# Editing a nanobody against the HigA antitoxin

The target is a HigA family addiction module antitoxin from Pseudomonas.

Target sequence: MSRIGMRPIHPGEILSEEFLKPLGMTTEALARSLNETEAEIGDVVSQQAGVSAGLAKKLSIQLNTTPEFWLNLQSSFDLRTAQIERG

Starting nanobody, numbered sequentially along the chain: QVQLVESGGGLVQAGGSLRLSCAASGITSSDLMMAWYRQDPGKQRALVARINFGGIAKYDDSVKGRFTISRDNAKNTVHLQMNSLKPEDTAVYYCNAFDPIVNENYWGQGTQVTVSS

The structures, and the effect attributed to each edit, come from computational prediction rather than measurement.

1. N52->G + P100->F + E104->T ranks far lower than the starting design, which remains the incumbent. In that design, binder N52 in CDR2 hydrogen-bonds to the backbone of target E18, while CDR3's P100 rests against target I14, F69 and L73, and E104 only grazes target R3. The candidate cannot be placed reliably, so its contacts are unknown and no single edit takes the blame.

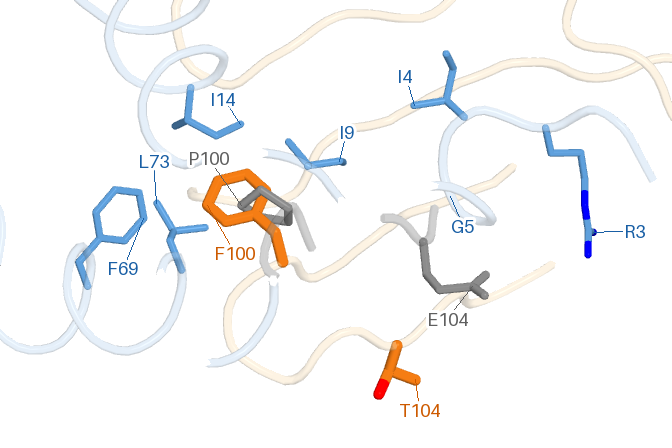
P100->F and E104->T near target R3, I14, F69 and L73, with old side chains gray, new ones orange and target residues blue. Each close-up shows one of several predicted models, with close polar atoms joined by dashes; only those that persist from model to model count as bonds in the text.

2. With D31->R, the modelled interface deteriorates sharply. The CDR1 aspartate lies against target F69, and the arginine version finds no dependable pose. Extra length or reversed charge could be responsible.

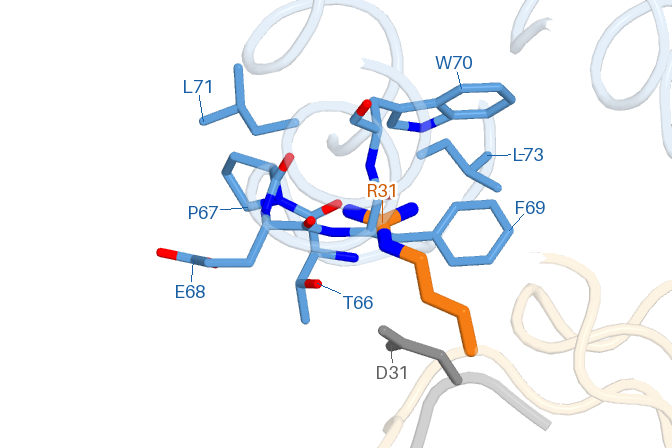
D31->R laid onto the incumbent's pose, near target E68, F69 and W70.

3. N103->V + E104->L ranks much worse. Binder N103 contacts target M6 and I9 and hydrogen-bonds to the backbone of target R7. A valine side chain cannot make that bond, a plausible cost, though the placement is uncertain and the leucine may contribute.

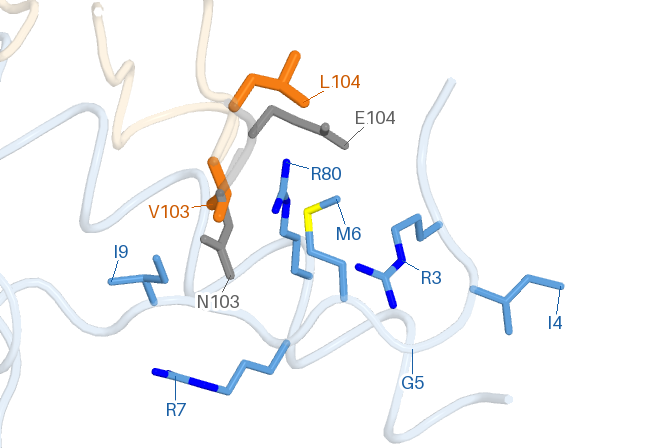
N103->V and E104->L beside target R3, M6, R7 and I9.

4. The candidate N52->D + I56->L + E104->Y ranks lower. Aspartate lacks the amide donor that binder N52 probably offers to target E18, and leucine reshapes a side chain that meets target F19 and L23. Without a trustworthy pose, neither effect can be separated from that of the tyrosine.

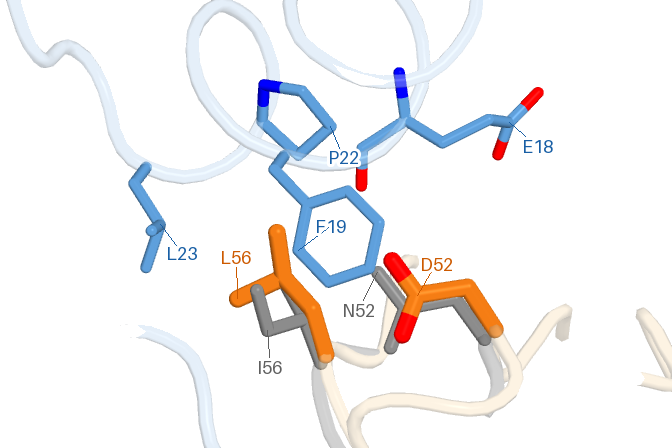
I56->L and N52->D overlaid on the incumbent's pose, with target E18, F19 and L23.

5. F53->Y + P100->M ranks worse. One edit adds a hydroxyl to a ring lying against target T65 and T66; the other puts a flexible chain where proline meets target I14, F69 and L73. Losing proline's rigidity may loosen CDR3, but the model is too uncertain to show it.

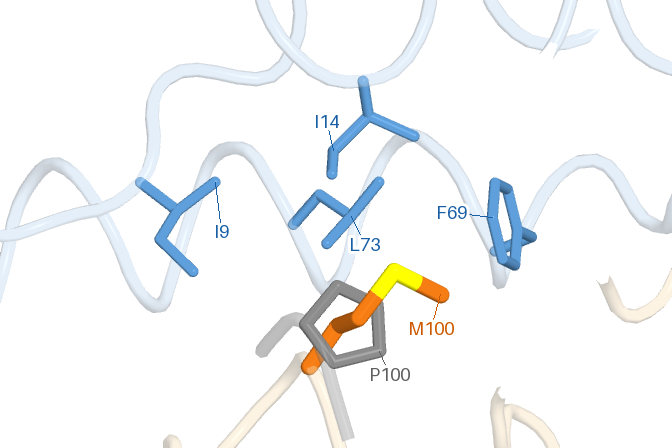
P100->M among target I9, I14, F69 and L73.

6. N103->D alone ranks far lower, with no reliable placement. Aspartate is nearly the same size as asparagine, but it is charged and its side chain normally donates no hydrogen bond. This suggests that the neutral amide matters beside the backbone of target R7.

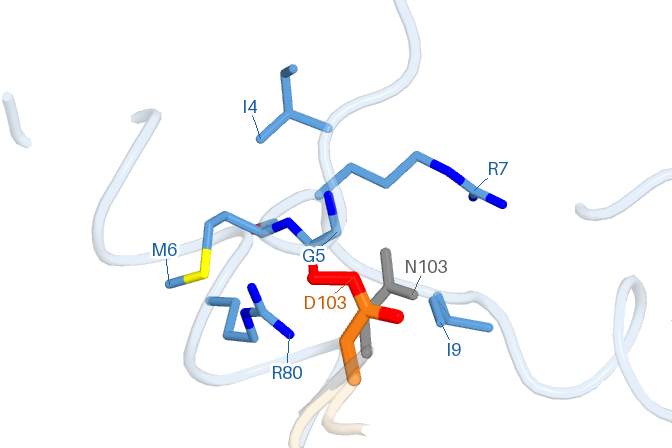
N103->D with target M6, R7 and I9.

7. Under R50->L + G54->Q, the modelled interface deteriorates greatly. Leucine cannot preserve the salt bridge from binder R50 to target E18. Glutamine may also strain the loop where binder G54 bonds through its backbone to target N64. No clear pose emerges to distinguish these possibilities.

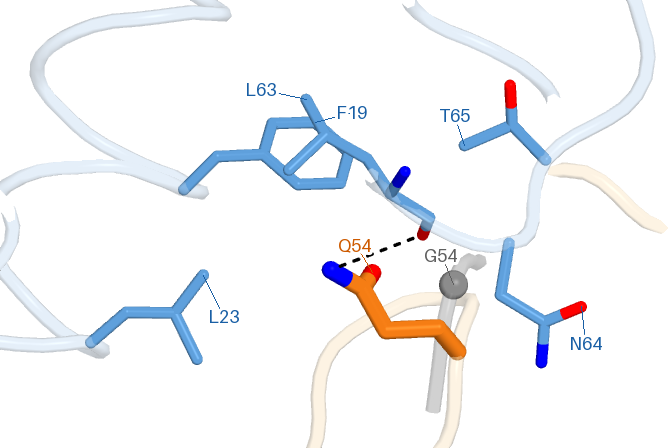
G54->Q near target L63, N64 and T65.

8. I101->D ranks about level with the incumbent and is not kept. Isoleucine touches target N72 and L73, and its backbone bonds to target S76; aspartate, in a shifted pose, touches and hydrogen-bonds to N72 alone. Binder M33, R50 and F98 gain packing, while binder P100 loses target I14 and binder N103 loses its bond to target R7. The gains and losses appear to cancel.

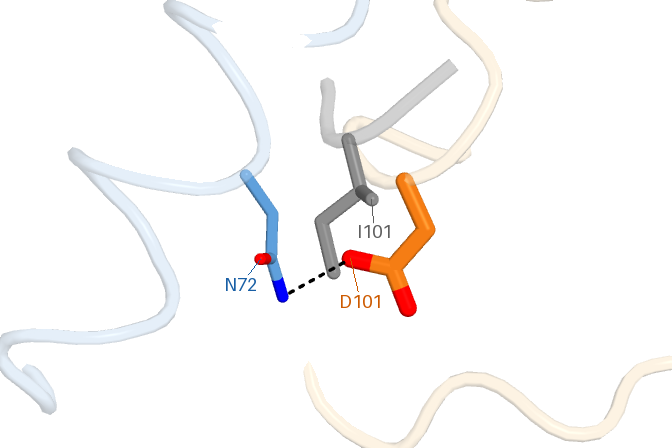
I101->D beside target N72, with the old binder laid onto the new pose.

9. I56->S ranks far worse and leaves the binder's position unresolved. Isoleucine covers target F19 and L23, two hydrophobic side chains. Small, polar serine probably cannot provide that cover.

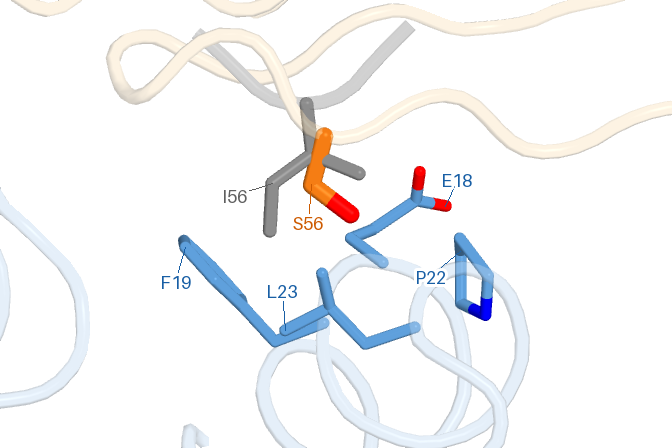
I56->S facing target F19, P22 and L23.

10. On its own, E104->Y ranks lower. The glutamate only brushes target R3, and the tyrosine candidate has no dependable pose, so the contacts do not explain the drop. Losing a negative charge near arginine is one possibility.

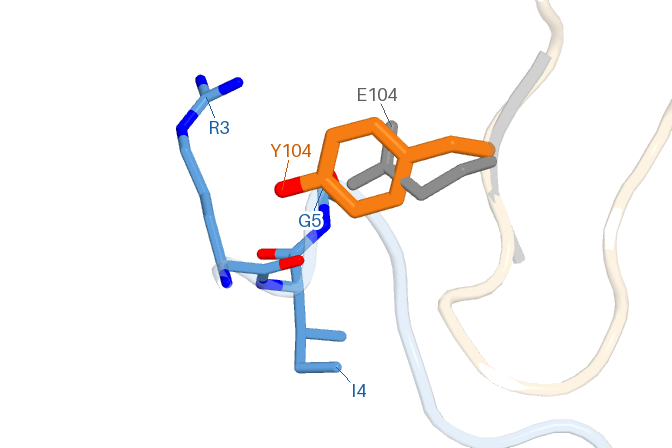
E104->Y superimposed on the incumbent's pose, near target R3, I4 and G5.

11. F98->Y + I101->N ranks much lower. Both edits add polarity at hydrophobic contacts: binder F98 meets target I9, and binder I101 meets target L73. Since aspartate is tolerated at 101, suspicion leans toward the tyrosine, but it is not tested alone and the candidate's placement is uncertain.

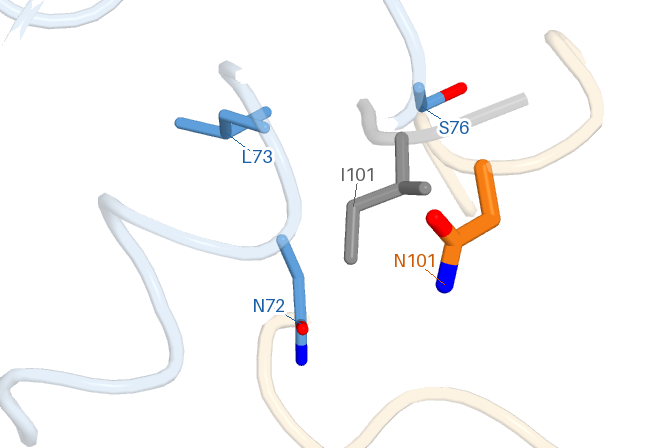
I101->N laid onto the incumbent's pose, with target N72, L73 and S76.

12. D31->A ranks worse, again without a reliable pose. Alanine trims the side chain that touches target F69 and removes its charge. With both a smaller and a larger replacement faring poorly, crowding alone seems an insufficient explanation.

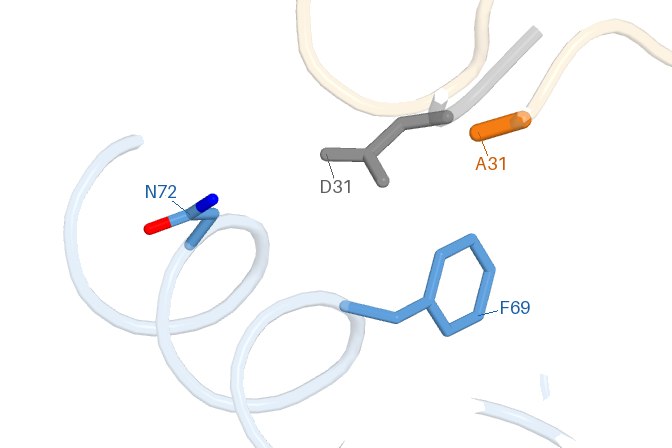
D31->A next to target F69 and N72.

13. With F98->W, the modelled interface improves greatly, and this candidate becomes the incumbent. Phenylalanine reaches only target I9, whereas the larger indole spans I9, I14 and E18, apparently filling the site more completely. Elsewhere, binder I56 picks up target P22, and binder K58 gains a salt bridge to target E18 and a hydrogen bond to the backbone of target E17. A single CDR3 edit can thus alter what CDR2 touches.

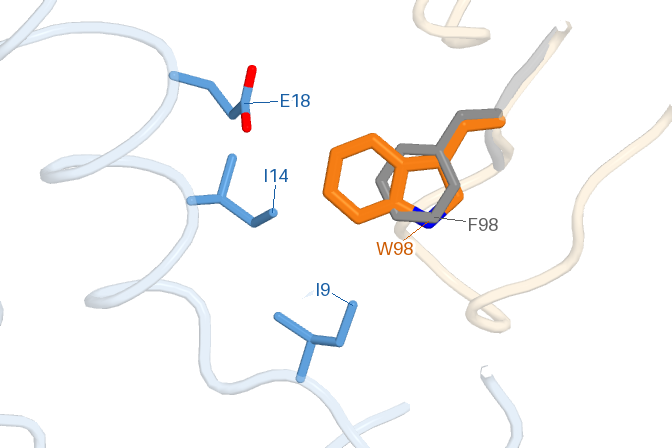
F98->W with target I9, I14 and E18.

14. M33->F + V102->Y ranks higher, and both edits join W98 in the incumbent. Binder M33, which by now touches only target E18, gives way to a ring that also meets target F19 and F69, plausibly a good aromatic match. Binder position 102 trades a backbone hydrogen bond to target R80 for packing against target R3, which binder E104 now contacts too. Either edit could supply the gain.

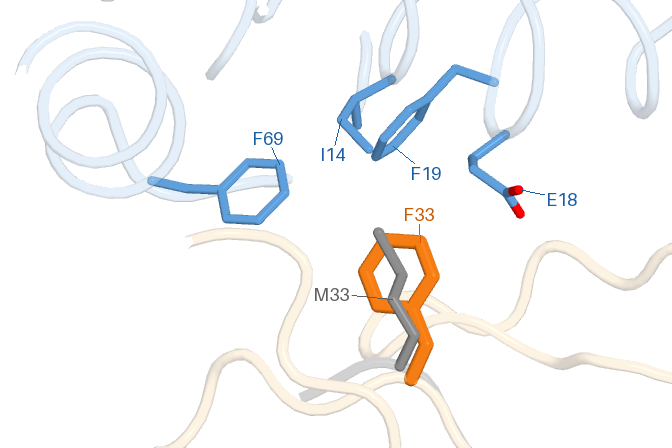
M33->F among target I14, E18, F19 and F69.

15. S30->D + N52->P + F53->Y ranks better, and all three are carried forward. Binder N52 at this stage only skims target E18 and F19, while proline settles against F19. Binder position 53 loses its contacts with target T65 and F69, and position 30 has no lasting contact before or after. Binder G54 recovers its backbone bond to target N64, I56 exchanges target P22 for L63, and K58 adds packing against target E18. Proline may hold CDR2 in a more suitable shape, though its contribution is not isolated.

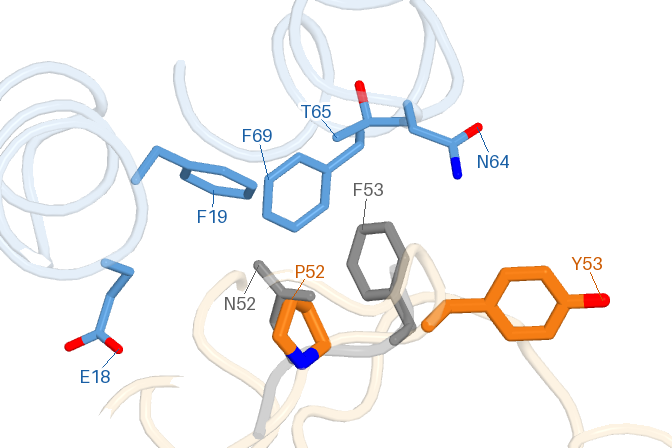
F53->Y and N52->P near target E18, F19, T65 and F69.

16. W98->Y + I101->S ranks far below the new incumbent. Tyrosine offers less ring surface to target I9, I14 and E18, and serine offers less bulk to target N72 and L73. Lost packing is a reasonable guess, but the candidate cannot be positioned with confidence.

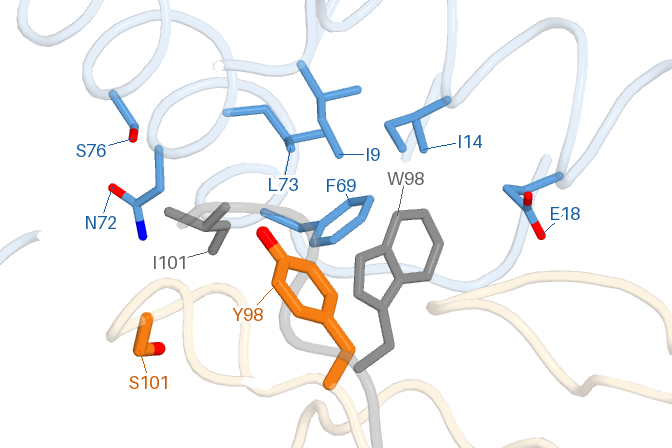
I101->S and W98->Y overlaid on the incumbent's pose, with target I9, I14, E18, N72 and L73.

17. After I56->T + N103->D, the modelled interface deteriorates. Threonine keeps target L23 but loses F19 and L63. Aspartate touches target G5 and I9, giving up M6 and the bond to the R7 backbone. Binder P100 gains target L73, while K58 loses its packing on target E18. The losses at the edited sites fit candidates 6 and 9, so both edits probably cost something.

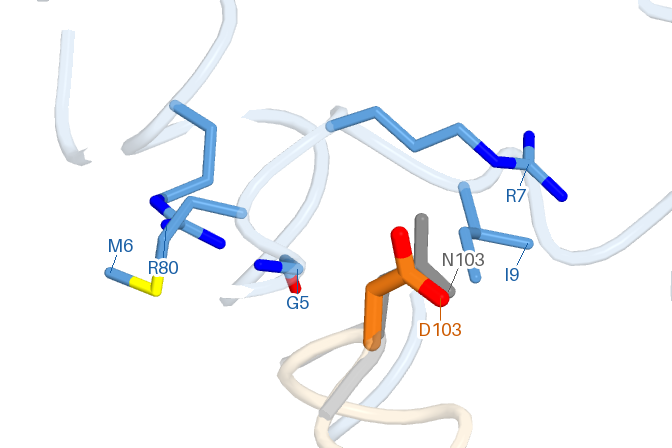
N103->D beside target G5, M6, R7 and I9.

18. D31->F + R50->K ranks far worse. Neither new residue keeps a stable contact, so position 31's packing on target F69 and position 50's salt bridge to target E18 both disappear. The pose shifts, separating binder G54 from target N64 and binder I56 from target F19 and L63. Lysine may lack the reach and geometry of arginine, although the phenylalanine could equally drive the shift.

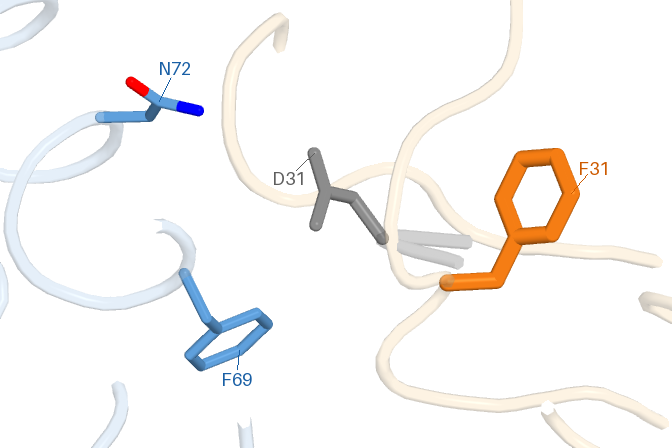
D31->F near target F69 and N72.

The best design overall is candidate 15, which carries S30->D + M33->F + N52->P + F53->Y + F98->W + V102->Y. It ranks far higher than the start, and its interface is confidently predicted.

Final sequence: QVQLVESGGGLVQAGGSLRLSCAASGITSDDLFMAWYRQDPGKQRALVARIPYGGIAKYDDSVKGRFTISRDNAKNTVHLQMNSLKPEDTAVYYCNAWDPIYNENYWGQGTQVTVSS

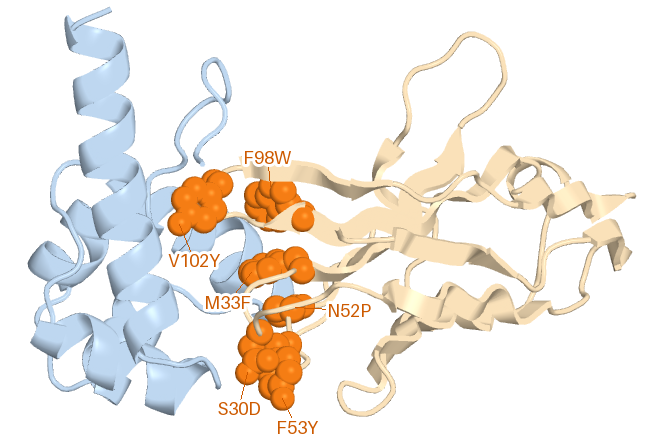
The final complex, with the target pale blue, the binder pale orange and side chains that differ from the start as orange spheres.

The predictions favor a binder that covers the target's hydrophobic residues with large or well-fitted side chains. The clearest case is tryptophan at 98, spanning target I9, I14 and E18, followed by isoleucine at 56 against target F19, L23 and L63. Binder F33, P52 and P100 complete the cover over target I14, F19 and F69, though their support comes only from combined edits.

Around that packing, the predictions favor specific polar partners: binder R50 and K58 pairing with target E18, the backbone of binder G54 bonding to target N64, and a neutral amide at 103 for the backbone of target R7. Aspartate is preferred at 31, beside target F69, and glutamate at 104, which forms a salt bridge to target R3 in the final model. There, the backbones of binder I101 and Y102 also bond to target S76 and R80, respectively.

The predictions argue against small polar residues at 56, aspartate at 103, and replacing the acids at 31 or 104. Tyrosine at 98 and replacements for R50 or P100 also look unfavorable, although each is seen only alongside other edits.